The binder covered a patch of SsrA-binding protein, from Metamycoplasmataceae, where exposed strands were bordered by loops and short stretches of helix. It was a 66-residue minibinder that lay against this surface with its second and third helices.

Target sequence: MPKLIQKNKIVNFDYQIIEKYECGISLMGWEVKSIRAQNVNLKGSFASFKNGELFLSNMHISLYMAVKGDELRARKLLMHKNQLKRIELKQKQQGYTLVPLSIYWNERSKIKIELVLAKGKNKADKRQSEKEKEIDKKIKLYIK

Starting binder: MSEAERRFRRAYARWKRRTRRLRTPEEVQAHMRFIARRMLKMTPAQERRLNRLNVRLPQKLLRLEQ

All structures, and the effect of every change, were inferred by computation rather than measured. Each step altered the binder and was compared with the reference, the best design up to that point.

Step 1, N51S with L61F, ranked higher than the start and became the reference. In helix 3, serine kept the hydrogen bond to the target's D14 while trading contact with I10 for F13. Phenylalanine stayed on the target's F46 and also reached S48, plausibly a good match of one aromatic ring to another. The binder shifted and gained hydrogen bonds to the target's S57 and T97, so neither change could take sole credit.

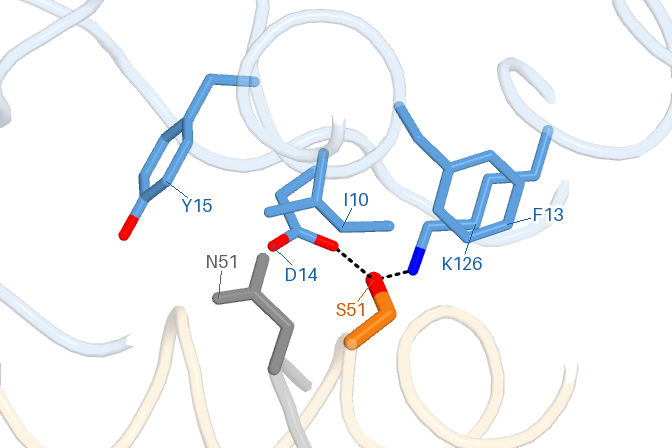
N51S near the target's I10, F13 and D14, with the old side chain gray, the new one orange and target residues blue. The close-ups each come from a single predicted structure, whose polar contacts are dashed; the text goes by what most predictions agree on, which may be fewer bonds.

Step 2, R33Y with S51F, was strongly disfavored by the calculation. No reliable placement of the binder emerged. Its R33, in helix 2, had formed a salt bridge with the target's D70, and its S51 had hydrogen-bonded to D14. Tyrosine lacks the charge and phenylalanine the hydroxyl, so either loss may have mattered.

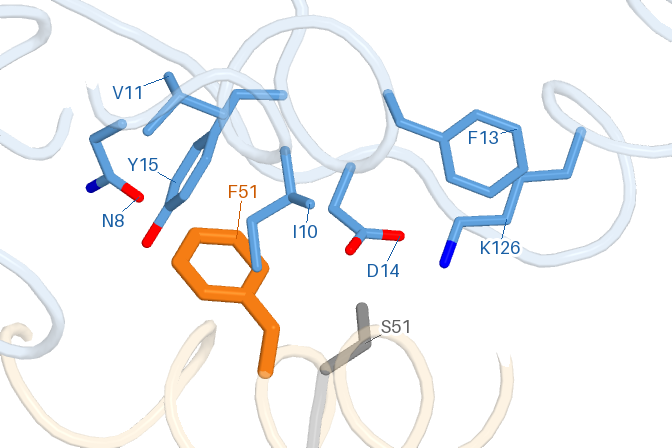
S51F beside the target's I10, F13, D14 and Y15.

Step 3, M32L with R48M, ranked far lower, and the binding geometry became uncertain. The binder's M32 had rested on the target's F46, and its R48 on F13. Branched leucine may fit less easily than flexible methionine, but the old contacts did not explain so large a drop.

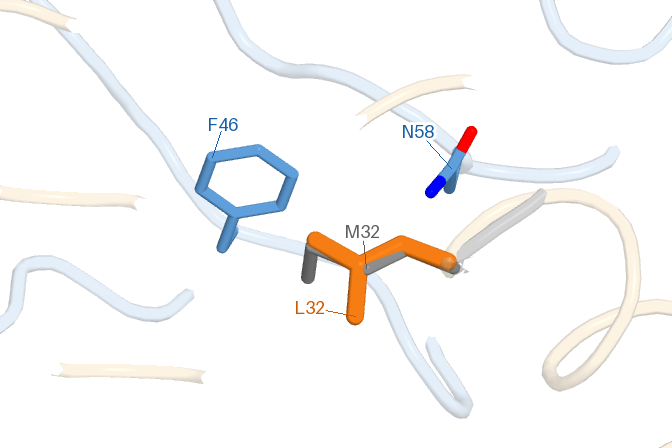
M32L by the target's F46 and N58, with the variant laid onto the earlier pose.

Step 4, M32Y with A36L, was computed to be very unfavorable. These positions, one turn apart in helix 2, had touched the target's F46 and N58 respectively. Enlarging both may have crowded the interface, though the model offered no dependable arrangement to inspect.

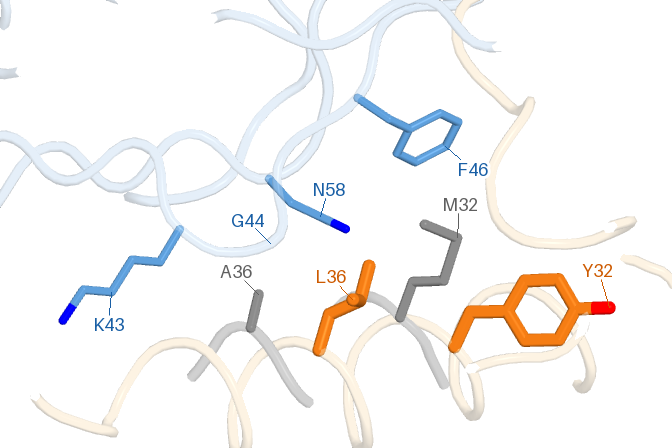
A36L and M32Y near the target's G44, F46 and N58, overlaid on the earlier pose.

Step 5, N54I with P58L, ranked much lower. The binder's N54 had hydrogen-bonded to the target's D14 and, through its backbone, to Y15; isoleucine made neither bond and leaned on G44. Leucine kept proline's partners, F46 and T97, but the binder moved and lost contact with the target's F13 and G120. Removing the polar group at 54 was one plausible cause.

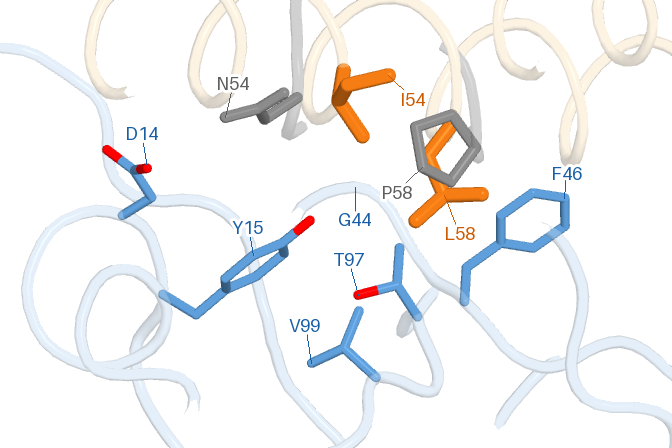
P58L and N54I among the target's D14, G44, F46 and T97.

In step 6, the calculation heavily disfavored R37Q, M39K, L40N and F61Y together. The original side chains had lain against the target's L72, K43, N41 with H60, and F46 with S48, respectively. The variant had no well-defined position. Placing a lysine beside the target's K43 and making position 40 polar could both have hurt.

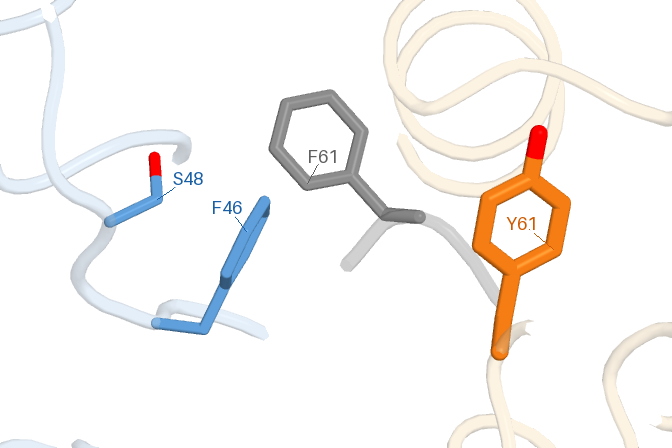
F61Y at the target's F46 and S48, superimposed on the earlier pose.

Step 7, E27Q with P58I, was computed to be favorable, and both changes were carried forward. Position 27 had no lasting contact in either form. Isoleucine covered the target's F46 and T97 as proline had, and in a shifted pose the binder's N54 hydrogen-bonded to the backbone of G44. Replacing a proline may steady a helix, but leucine had also done that in step 5, so side-chain shape or the accompanying changes presumably mattered.

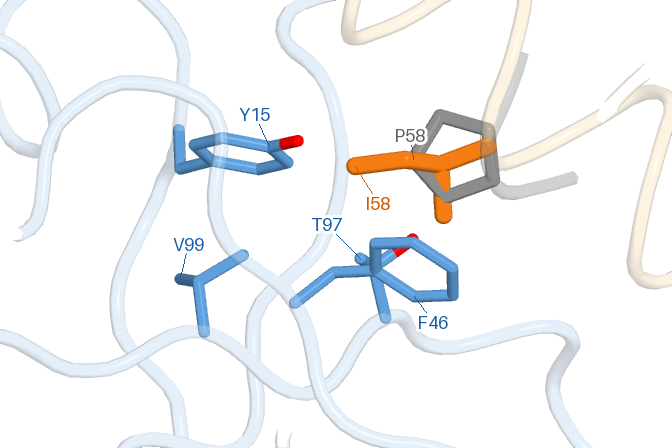
P58I with the target's Y15, F46, T97 and V99.

Step 8, combining E47T, R49Y, R56N and E65Q, ranked higher and supplied the new reference. Threonine gave up a salt bridge to the target's K43 but still packed against it and added I10. Positions 49 and 56 made no consistent contact, and 65 only grazed the target. Elsewhere the binder's Q59 gained a hydrogen bond to the backbone of the target's G95, and L62 met Q91. The benefit could not be traced to one change.

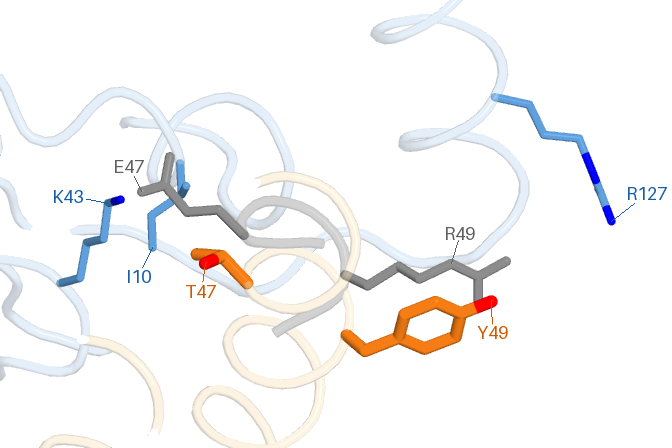
E47T and R49Y with the target's I10, K43 and R127.

Step 9, R37L with R48K, ranked about level, so the reference stayed. Leucine lost arginine's salt bridge to the target's E71 but remained on L72, while lysine picked up F13. The binder's R33 also lost its hydrogen bond to the L72 backbone. The charge at 37 appeared dispensable.

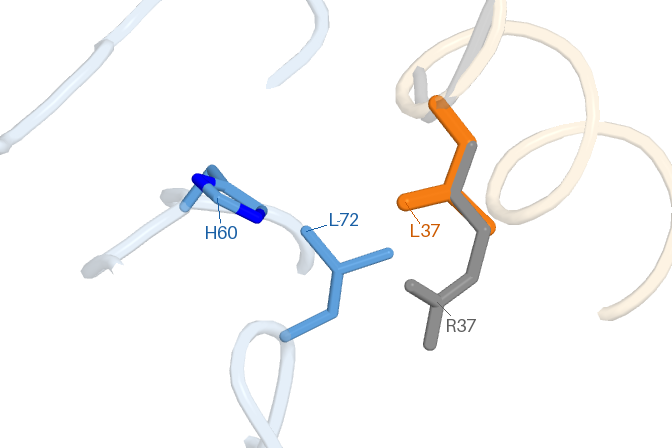
R37L near the target's H60 and L72, with the old binder laid onto the new pose.

Step 10, A36V with R52K, was computed to be roughly neutral and was not kept. Valine added the target's G44 to alanine's contact with N58. The binder's R52 had sat near the like-charged K126 of the target, whereas lysine just brushed D14 and N122. Lost contacts with the target's T97 and G95 may have offset any gain.

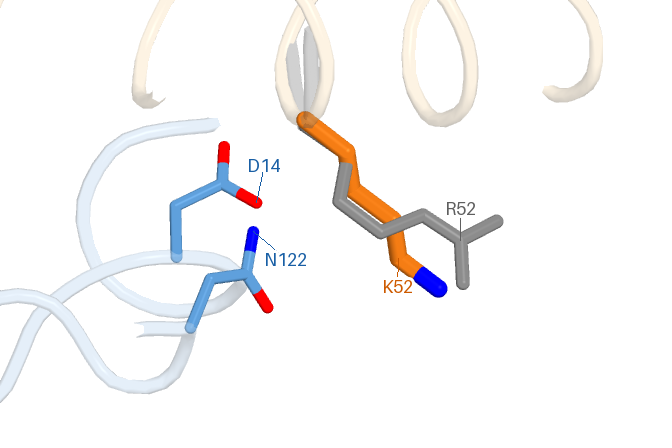
R52K by the target's D14 and N122, with the old binder overlaid on the new pose.

Step 11, made up of M32L, R52S, I58F and Q59E, was disfavored by the calculation. Leucine stayed on the target's F46 without the backbone hydrogen bond to N58, and serine removed the charge near K126. Phenylalanine extended to V99, while glutamate lost the hydrogen bonds to G95 and T97. The binder's N54 also left the target's G44, perhaps displaced by the larger ring one turn away.

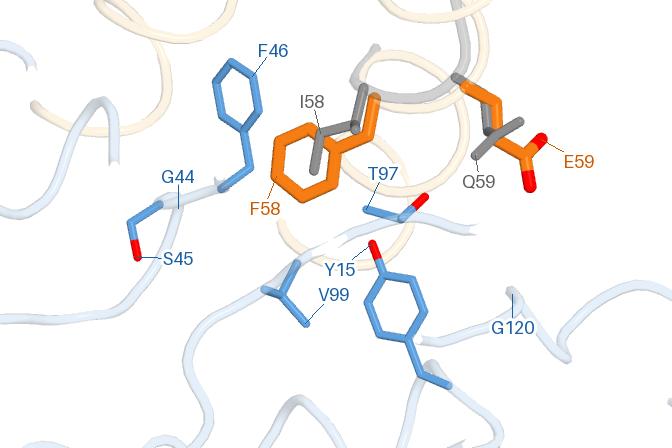
I58F and Q59E among the target's F46, T97, V99 and G120.

Step 12, R37Y with R48S, left the ranking essentially unchanged and was set aside. Tyrosine replaced the salt bridge to the target's E71 with a hydrogen bond and lay against H60 and L72. Position 48 had no stable partner before or after. As in step 9, neither arginine seemed essential.

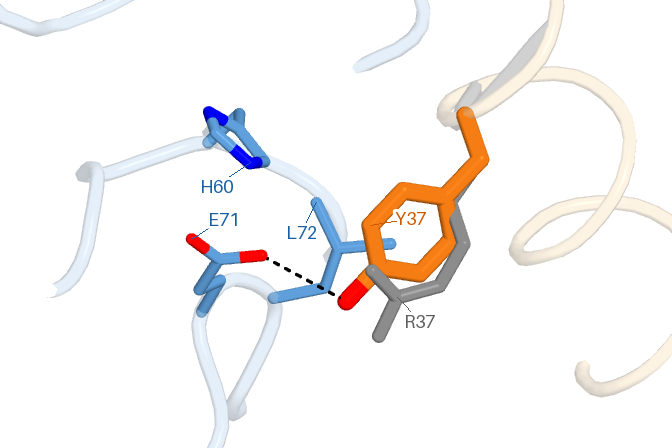
R37Y with the target's H60, E71 and L72, the old binder superimposed on the new pose.

In step 13, the calculation neither favored nor disfavored L40I with Q59R, and the reference stood. Isoleucine, similar in size to leucine, kept the contacts with the target's N41 and H60. Arginine lost both of glutamine's hydrogen bonds, to G95 and T97, which suggested that their loss alone did not explain step 11.

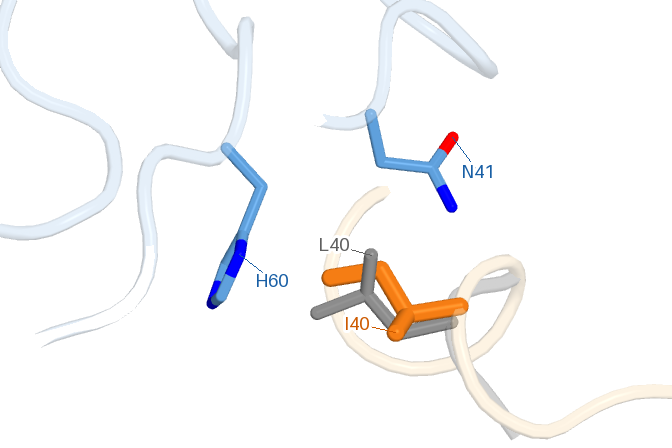
L40I at the target's N41 and H60, with the old binder laid onto the new pose.

Step 14, R33F with V55H, was computed to be strongly unfavorable. Phenylalanine touched the target's L72 but could form neither the salt bridge to D70 nor the hydrogen bond to the L72 backbone. Histidine hydrogen-bonded to the target's Y15 and reached G120, but gave up valine's contact with D14, and the binder's N54 lost its bond to G44. The drop echoed step 2, although R33 was never replaced alone.

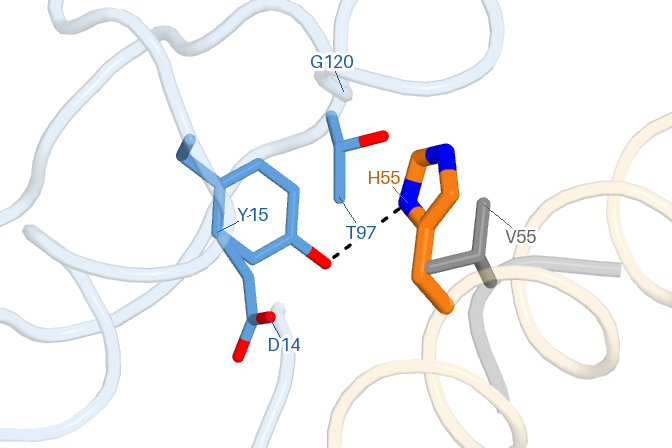
V55H among the target's D14, Y15, T97 and G120.

Step 15, L40Y with F61R, ranked lower. Tyrosine still met the target's N41 and H60, and arginine still met F46, so the contacts did not account for the result. A charged group may be a poorer cover for an aromatic ring, or tyrosine may have been too bulky.

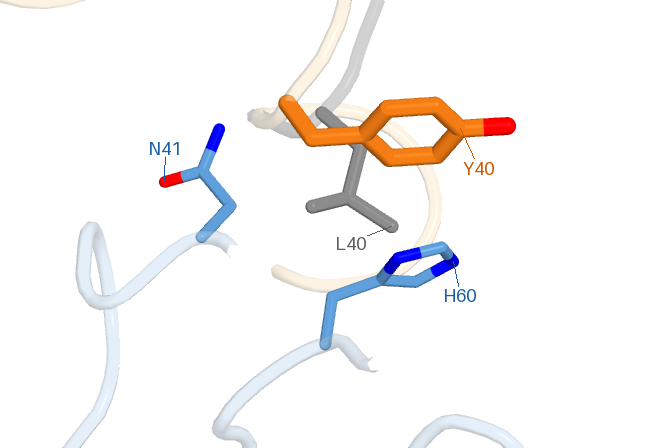
L40Y by the target's N41 and H60, with the old binder overlaid on the new pose.

Step 16, joining M32W, S51H, V55Y and F61S, ranked far below the reference. No trustworthy complex was predicted. Three changes put larger rings where the binder had met the target's F46, I10, D14 and Y15, while serine took a ring away from F46. Both crowding and lost packing were possible.

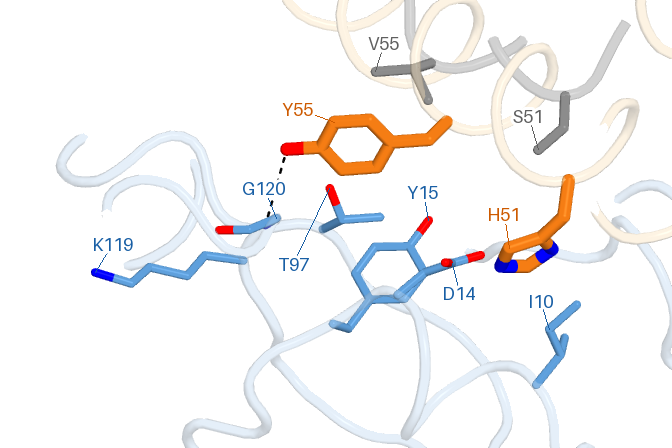
V55Y and S51H near the target's I10, D14, Y15 and T97.

The best design overall came from step 8 and carried E27Q, E47T, R49Y, N51S, R56N, P58I, L61F and E65Q. It ranked far higher than the start, with a confidently predicted interface.

Final binder: MSEAERRFRRAYARWKRRTRRLRTPEQVQAHMRFIARRMLKMTPAQTRYLSRLNVNLIQKFLRLQQ

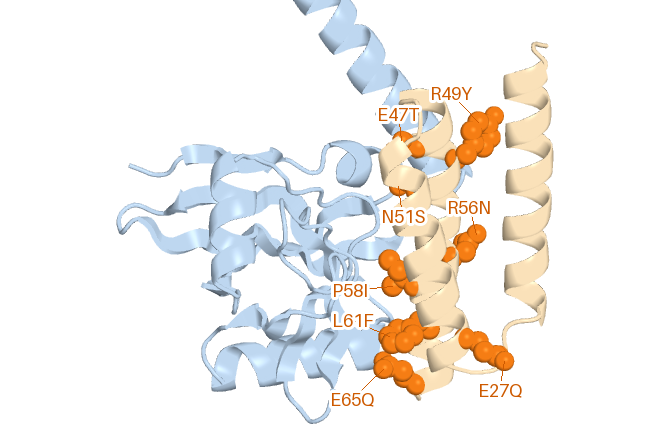
The final complex, with the target pale blue, the binder pale orange and side chains that differ from the start as orange spheres.

The predictions favored a hydrophobic cover over the target's F46, supplied by the binder's M32, I58 and F61. Around it they favored arginine at binder position 33 for the target's D70, serine at 51 for D14, asparagine at 54 for the G44 backbone, and compact valine at 55 against Y15. Binder position 40 suited leucine or isoleucine, 36 took alanine or valine, and threonine served at 47. Positions 37, 48 and 59 tolerated some quite different side chains.

The changes to avoid, by the same predictions, were aromatic rings at binder positions 32, 33, 51 and 55, and polar or charged replacements for F61. Every step altered several residues, so these preferences remained inferences from combinations.